# Minibinder swaps against an Anabaena KGK family protein

A phenylalanine sits midway along a strand of the target, a KGK family protein from Anabaena. The site takes in that strand, neighboring loops and helical stretches rich in hydrophobic residues. The binder is a 79-residue minibinder.

Target sequence, possibly one domain of the protein: MNNKYIPLNCGDDILSLGKDIFKISRFKELVIREIRENLMLQTCNSEQQSQGSIIQLFKTVQVGEEVIDISNIQFQFFKDCQLLIRGNKNWQTGKLKVQISISPLGKQADEVYIEFYSDELDEPLTLENLPQISKNMTYSKSYY

Starting binder: NSIKILRIKIVVEELDDGSIILRADAVDEDGEELTVIIEADSSSGIEEIIEAAILLIVLHMGNDKEVEVEIIIIKRKKQ

Predicted complex (target, then binder):
């Protein structure tokens, strides 16, 4: 098991990507919307003639009337990011792993899974160097 | 003048029940990466599925780039 990653299941954690800041829940919504829009883009040949949307190509390029059942399309990419976990006061620098699963036949819900891989494992902070981290664990605020 | 390269490696596993799992890993000269995995219940039309995977990657990463593709097809049998 790789101990360097953290699944991001809390939608209220805060993600910084370049100039932008997102709640994890909103980032997931924006990412899946972008992927779905790209799947619906019209394609053209070299003579700028439309050949249909990408998702329709999966269903129409087989021999005549046969349709290929695509059960799952998965996208995976990495982005440099900073993460602020709810309740913490310090940002962590690392990489975001994003996986998006699309079910073209609708048999399963489309899903987004996000994991965080911290750069700071190479320079771990000790509990002795951060006594305020212990205080933050006992000092909680409601954040929604 | 300078045309950037998008490299795509595609591995297609054809299972003995007739289904396929396609994995396409793409990387550009800036080090950006994208992986696309397609699962289909039929290996008929495997070339079309490969072309669709390339198109999906090019739409996300490939504008104004030359595309280099490597394709490996593996038949996998159950024990």
């Amino acid at each position: 098991m790789n101990n360097k990653y953290i699944p991001l299941n809390c939608g209220d954690d805060i993600l910084s990507l370049g100039k932008d800041i997102f709640k994890i829940s909103r980032f997931k919504e924006l990412v899946i919307r972008e992927i779905r829009e790209n799947l619906m883009l019209q394609t053209c040949n070299s003579e700028q003639q439309s050949q249909g949307s990408i998702i329709q190509l999966f269903k129409t390029v087989q021999v005549g009337e046969e349709v290929i059942d695509i059960s799952n399309i998965q996208f995976q990419f990495f982005k440099d990011c900073q993460l602020l976990i709810r309740g913490n006061k310090n940002w962590q620098t690392g990489k975001l792993k994003v996986q998006i699963s699309i079910s073209p036949l609708g048999k399963q819900a489309d899903e987004v899974y996000i994991e965080f891989y911290s750069d700071e494992l190479d320079e771990p902070l000790t509990l002795e160097n951060l006594p305020q981290i212990s205080k933050n664990m006992t000092y909680s605020k409601s954040y929604y | 003048n300078s045309i950037k390269i998008l490299r795509i490696k595609i591995v297609v596993e054809e299972l003995d029940d007739g289904s396929i799992i396609l994995r396409a890993d793409a990387v550009d000269e800036d080090g950006e990466e994208l992986t696309v995995i397609i699962e289909a219940d039929s290996s008929s039309g495997i070339e079309e599925i490969i072309e669709a995977a390339i198109l999906l990657i090019v739409l996300h990463m490939g504008n104004d780039k030359e595309v280099e593709v490597e394709i490996i097809i593996i038949k996998r049998k159950k024990q």

All structures and binding outcomes here are computed predictions, not measurements. Each mutant is made from the baseline, the best design so far, and compared with it. Swaps are always in the binder.

## 1. S44K/E48Y

S44 and E48 lie in the binder's first helix. The starting design cannot be placed reliably on the target, so neither has known contacts. The predicted outcome for target engagement is an improvement, and this mutant becomes the baseline.

K44 forms a salt bridge with target E66, while Y48 rests against target V61 and V63. A positive charge by an acid and a ring by valines both make chemical sense, though neither swap is tested alone.

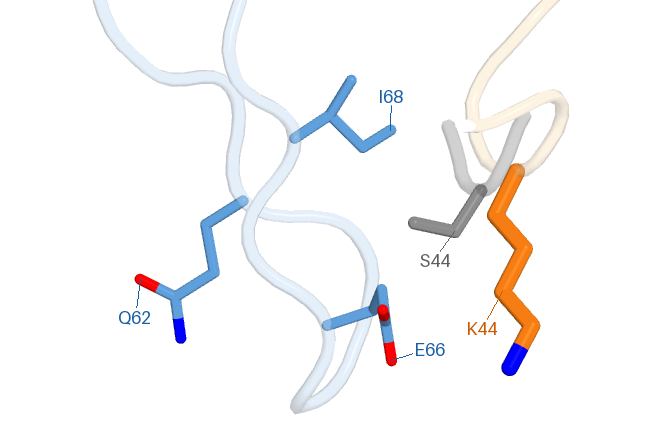
S44K near target Q62, E66 and I68, with the old side chain gray, the new one orange and target residues blue. Throughout, dashed lines are the polar contacts of just the one model drawn; the text goes by what most predictions agree on, which may be fewer bonds.

## 2. L56W

Binder L56, in the same helix, touches target F58 and F75. With L56W, predicted binding comes out weaker than for the baseline.

The model no longer settles on a placement for the binder. Tryptophan is probably too bulky for the space by these rings.

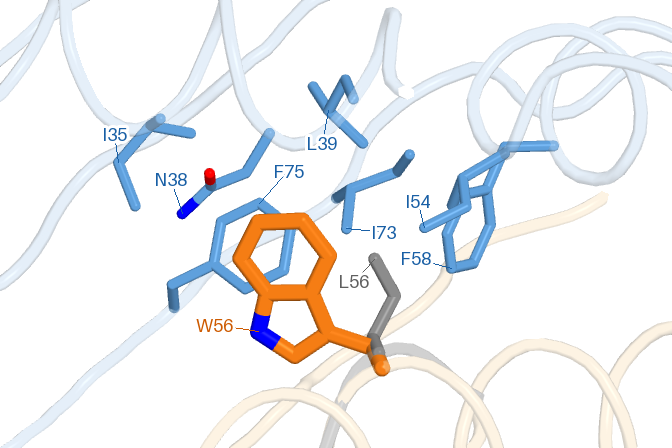
L56W with target I35, N38, L39, I54, F58, I73 and F75.

## 3. K44R

Binder K44 holds the salt bridge to target E66. The computed binding call for K44R is no change, so lysine stays.

Arginine makes the same bridge, suggesting that either positive side chain serves.

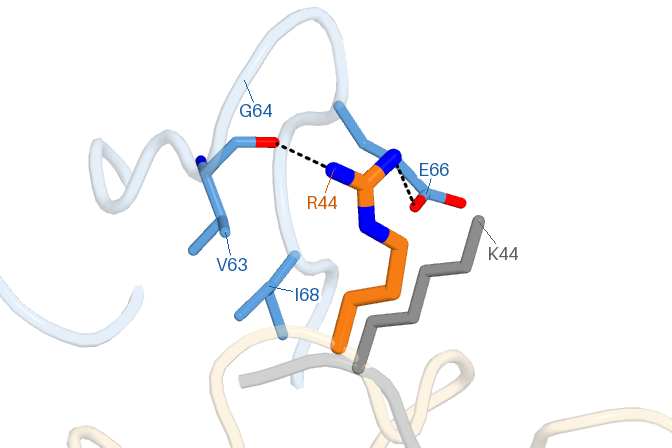
K44R with target V63, G64, E66 and I68.

## 4. I37T/H60F

I37, in the binder's third strand, touches target Q74 and pairs with its backbone. Helix residue H60 contacts target I35 and hydrogen-bonds to target N38. In the model, this mutant looks like a better binder than the baseline, and both swaps carry forward.

T37 keeps only the backbone pairing. F60 gives up the hydrogen bond but lies against target I35, N38 and F75. Binder L34 also reaches F75, while binder I38 loses target F58. A nonpolar ring plausibly suits this largely hydrophobic patch, but the two swaps' effects cannot be separated.

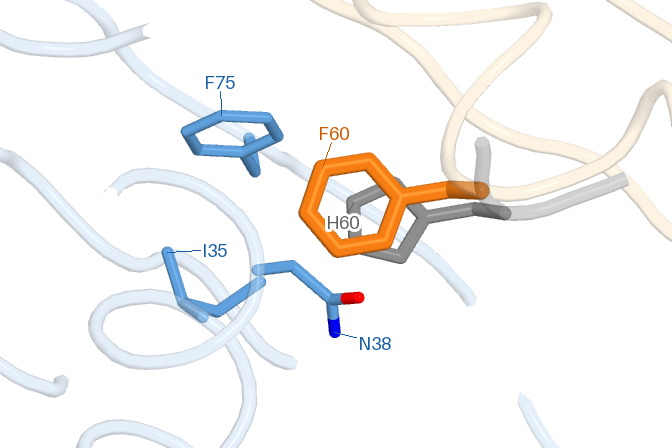
H60F with target I35, N38 and F75.

## 5. I49Y

Binder I49 reaches from the helix to target I70. I49Y appears inconsequential for predicted binding and is not kept.

Tyrosine retains I70 and hydrogen-bonds to target D69. Binder S42 also bonds to D69 and binder A40 meets I70, but binder D41 loses several interactions with D69. The gains and losses may cancel.

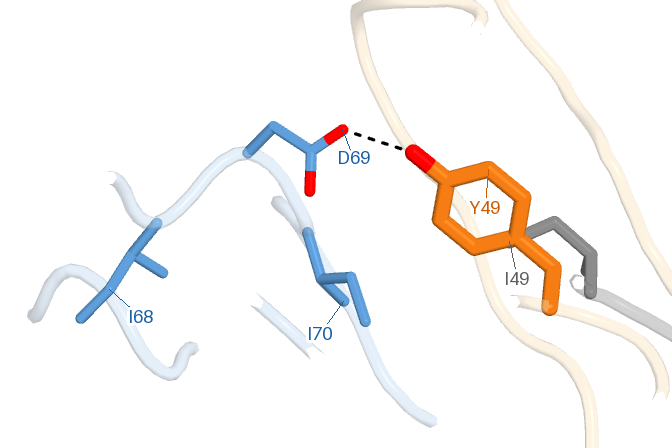
I49Y with target I68, D69 and I70.

## 6. L34F/L56Y

On the binder's strand, L34 contacts target F75 and F77; on its helix, L56 contacts target F58 and F75. The modeled outcome for engagement is a loss.

F34 keeps the same partners. Y56 leaves F58 and touches target N38, L39, I54 and F75. Binder L59 gains target L41, but binder F60 loses N38 and F75. Given the tryptophan result, crowding by a large ring at 56 is a likely cause, although F34 could contribute.

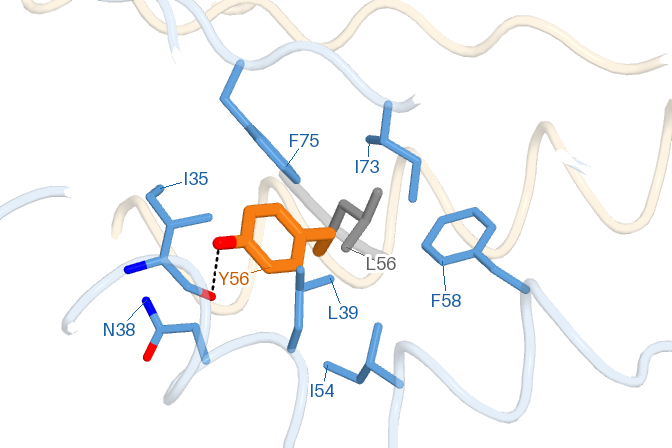
L56Y with target I35, N38, L39, I54, F58, I73 and F75.

## 7. T35W/L59N

Binder T35 pairs with the backbone of target Q76, and helix residue L59 touches target N38 and I54. With these swaps, computed binding is weaker than for the baseline.

W35 keeps the pairing and spreads over target Q76 and F78, and binder I38 regains target F58. N59 holds only I54. The shorter, polar residue may cost more than the ring adds, or the ring itself may be unfavorable.

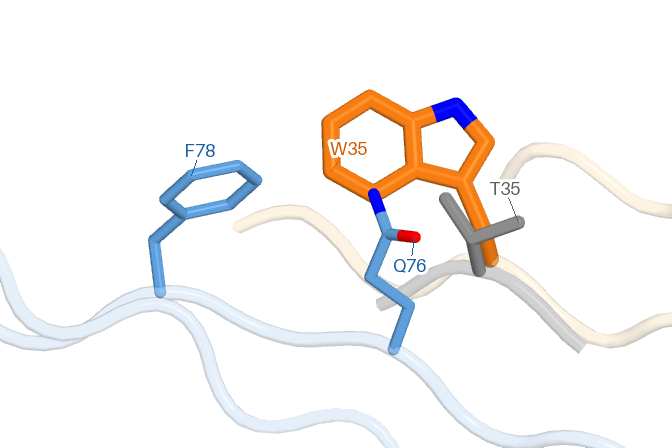
T35W with target Q76 and F78.

## 8. L56M

Binder L56 sits against target F58 and F75. The predicted binding call for L56M is no change, and leucine remains.

Methionine keeps F75 and trades F58 for target L39 and I73. A flexible nonpolar chain seems to fit here more easily than a large ring.

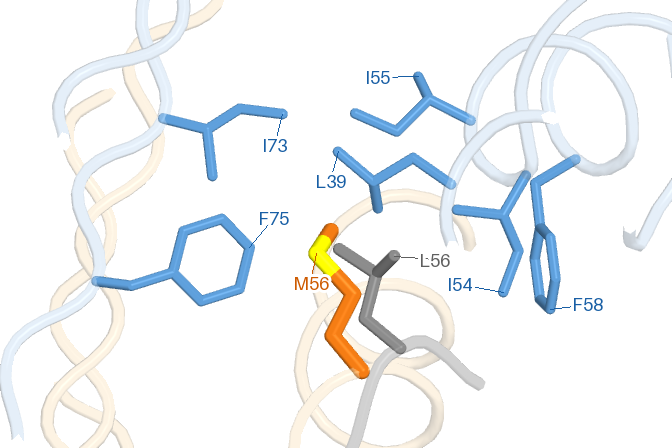
L56M with target L39, I54, I55, F58, I73 and F75.

## 9. E33S/T37G

On the binder's strand, E33 only grazes target F77, and T37 pairs with the backbone of target Q74. This mutant is predicted to be neither a better nor a worse binder, so the baseline stands.

S33 brushes target F77 and F78, G37 preserves the pairing, and binder E39 gains a hydrogen bond to Q74. Position 37 apparently works mainly through its backbone.

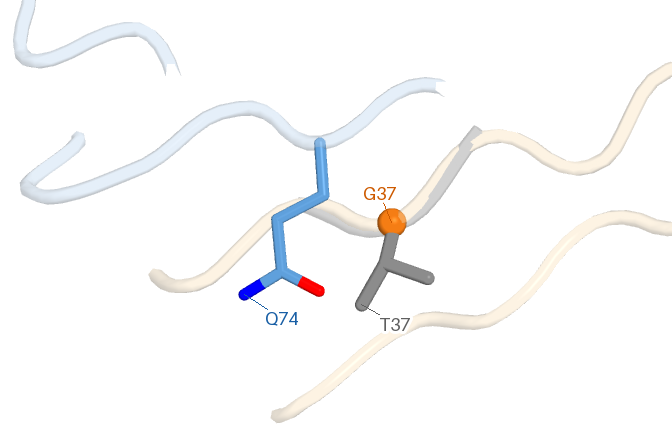
T37G with target Q74.

## 10. V36L/A40V

Binder V36 lies against target F75, while A40, farther along the strand, skims target I68, D69 and I70. The pair appears detrimental to predicted binding.

L36 still meets F75, and V40 settles against I70. Binder I38 and L56 gain target F58 and L39, respectively, but binder D41 loses packing and a hydrogen bond with D69. Either larger residue might shift the strand enough to loosen that end.

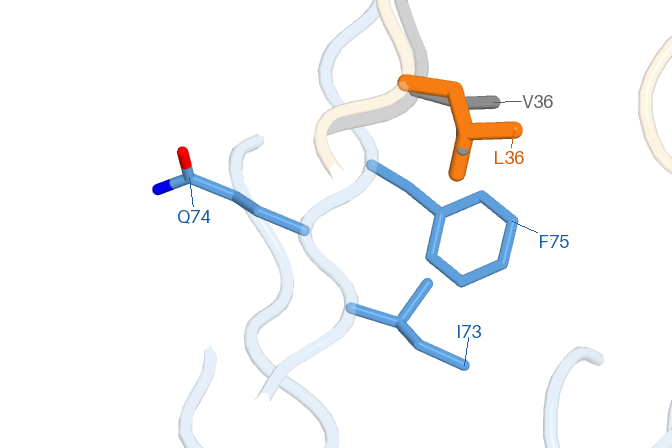
V36L with target I73, Q74 and F75.

## 11. T35Y/I38V

Binder T35 makes its backbone pairing with target Q76, and I38 lightly touches target F58, I70, N72 and I73. The expected outcome for engagement is a loss.

Y35 keeps the pairing and covers target Q76 and F78, while V38 contacts F58. These contacts do not explain the decline. Both mutants with a ring at 35 fare worse, but each carries another swap.

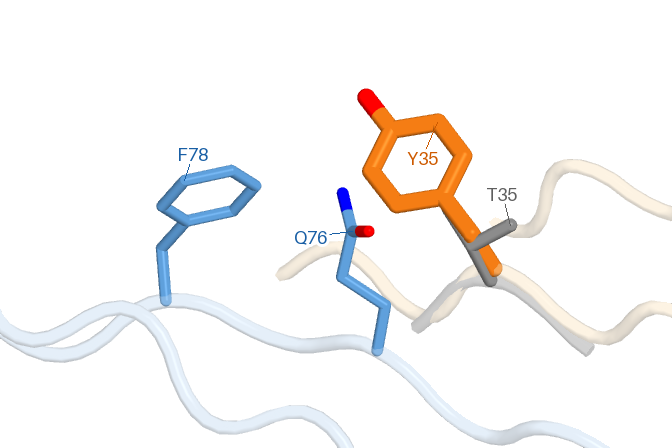
T35Y with target Q76 and F78.

## 12. D41N/E66K

Binder loop residue D41 hydrogen-bonds to the backbone of target D69, which brings like charges close together. The binder's own E66, in its fourth strand, has no lasting target contact. With D41N/E66K, modeled binding comes out about equal to the baseline, and neither swap is kept.

N41 retains the backbone bonds, removes the charge clash and adds a hydrogen bond to D69. K66 makes no lasting contact either. The repulsion may cost little, perhaps because water screens it.

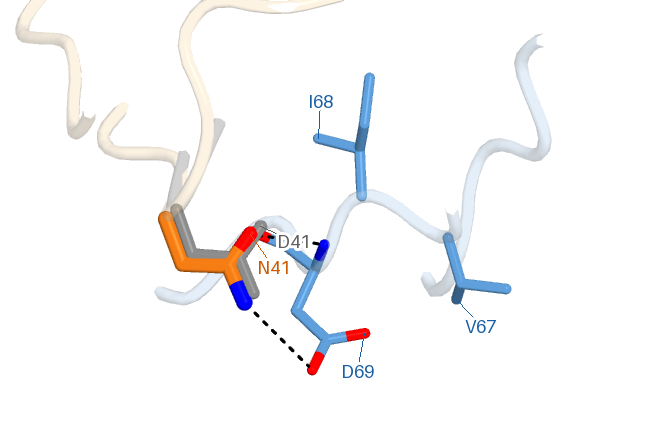
D41N with target V67, I68 and D69, the old binder laid onto the new pose.

## 13. V36Q/Y48F

Binder V36 contacts target F75. Binder Y48 touches target V61 and hydrogen-bonds to the backbone of target L57. The computed binding call is a large loss.

No dependable placement survives. Glutamine would put a polar group against F75, and phenylalanine lacks the hydroxyl that could bond to L57. Either or both could be responsible.

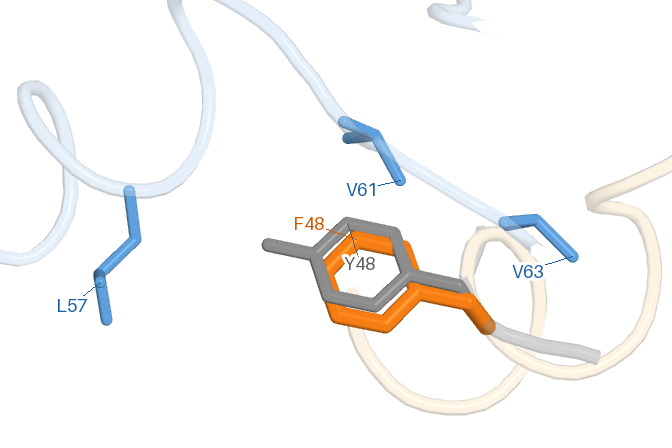
Y48F with target L57, V61 and V63.

## 14. V36H

Binder V36, next to target F75, is now swapped alone. The V36H mutant looks like a far worse binder than the baseline in the prediction.

Again the binder's placement is uncertain, and this time position 36 alone accounts for it. Together with the leucine and glutamine mutants, this suggests a snug space that favors a small, nonpolar side chain.

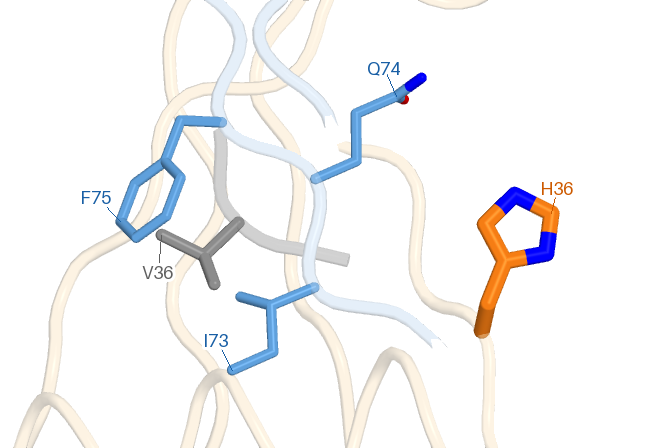
V36H with target I73, Q74 and F75, the variant laid onto the earlier design's pose.

## 15. E39F/A40F

Binder E39 makes backbone hydrogen bonds with target S71 and N72 and rests against N72. A40 has only glancing contact with target I68, D69 and I70. These swaps appear beneficial to predicted binding, and the mutant becomes the baseline.

F39 preserves the bonds and lies across N72 and target Q74. F40 nestles against I68 and I70, while binder L34 loses target F75. The rings probably bury more surface, with F40 reaching I68 as valine did not, but neither can be credited alone.

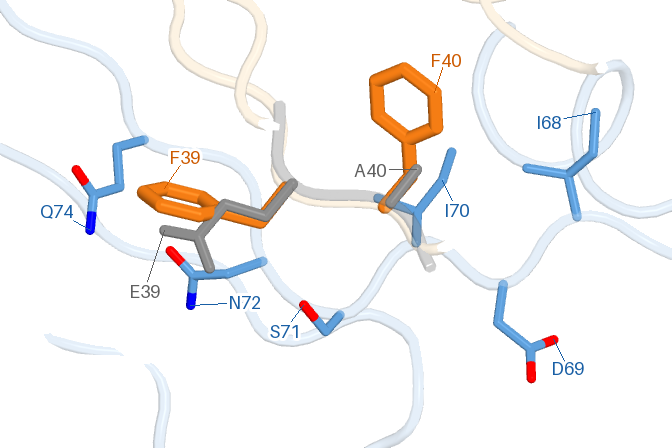
E39F/A40F with target I68, D69, I70, S71, N72 and Q74.

## 16. L34F/L59Q

Binder L34 now touches target F77, and L59 touches target N38. The predicted outcome for engagement is no change, so both leucines stay.

F34 contacts target F75 as well as F77, and Q59 hydrogen-bonds to N38. Both positions seem tolerant here, which lends some support to Y56 being the trouble in L34F/L56Y.

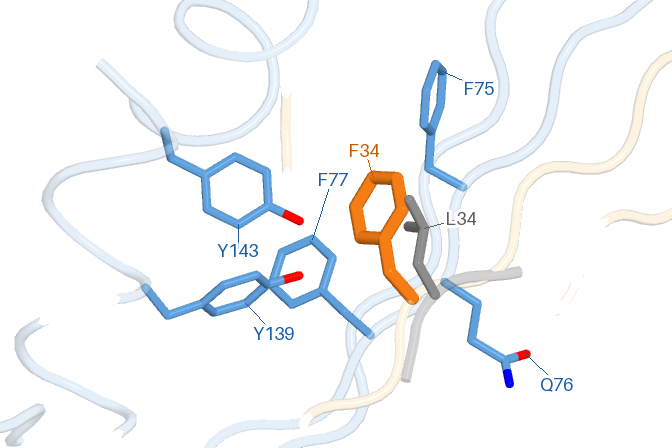
L34F with target F75, Q76, F77, Y139 and Y143.

## 17. A52R

Binder A52, in the helix, touches target F58. With A52R, computed binding comes out stronger than for the baseline, and the swap is kept.

Arginine contacts target F58 and V61 and hydrogen-bonds to the backbone of target L57. Binder Y48 also picks up target V63. Arginine's long stem likely covers nonpolar surface while its tip reaches a backbone carbonyl.

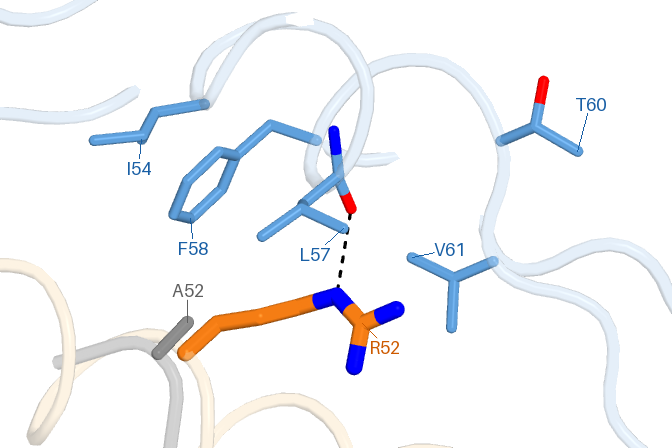
A52R with target I54, L57, F58, T60 and V61.

## The final design and what the target wants

The best design carries I37T/E39F/A40F/S44K/E48Y/A52R/H60F. It is predicted to bind far better than the start, with a confidently modeled interface.

Final binder: NSIKILRIKIVVEELDDGSIILRADAVDEDGEELTVTIFFDSSKGIEYIIERAILLIVLFMGNDKEVEVEIIIIKRKKQ

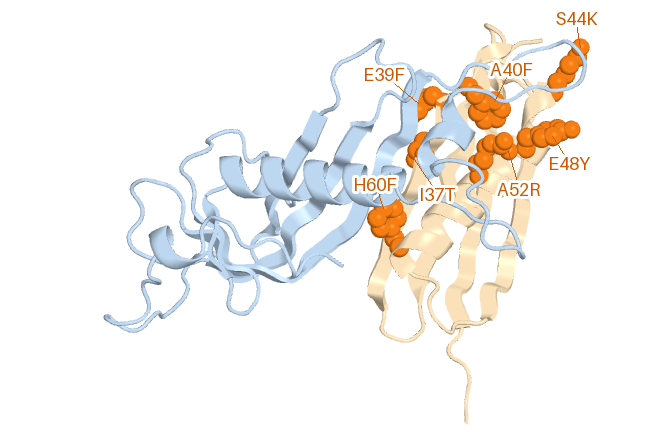
The whole final complex, with the target pale blue, the binder pale orange and side chains that differ from the start as orange spheres.

The predictions favor a binder that pairs a strand with the target and lays a helix over the adjoining hydrophobic surface. The backbones of binder positions 35, 37, 39 and 41 bond to target Q76, Q74, S71 and N72, and D69, respectively. Position 37 needs little side chain. Position 36 is best left as valine against target F75, and phenylalanines at 39 and 40 are favored as a pair, covering target N72, Q74, I68 and I70.

On the binder's helix, the models favor lysine or arginine at 44 for target E66, and arginine at 52 for target L57, F58 and V61. Leucine or methionine suits 56, beside target F75. Tyrosine at 48, by the target's valines, and phenylalanine at 60, by target I35, N38 and F75, each arrive in a favorable pair of swaps.

The predictions argue against bulky or polar residues at binder position 36 and large rings at 56, and less firmly against rings at 35. Extra hydrogen bonds from binder positions 41, 49 and 59 bring no predicted gain in these mutants, so a new contact is not enough reason to keep a swap.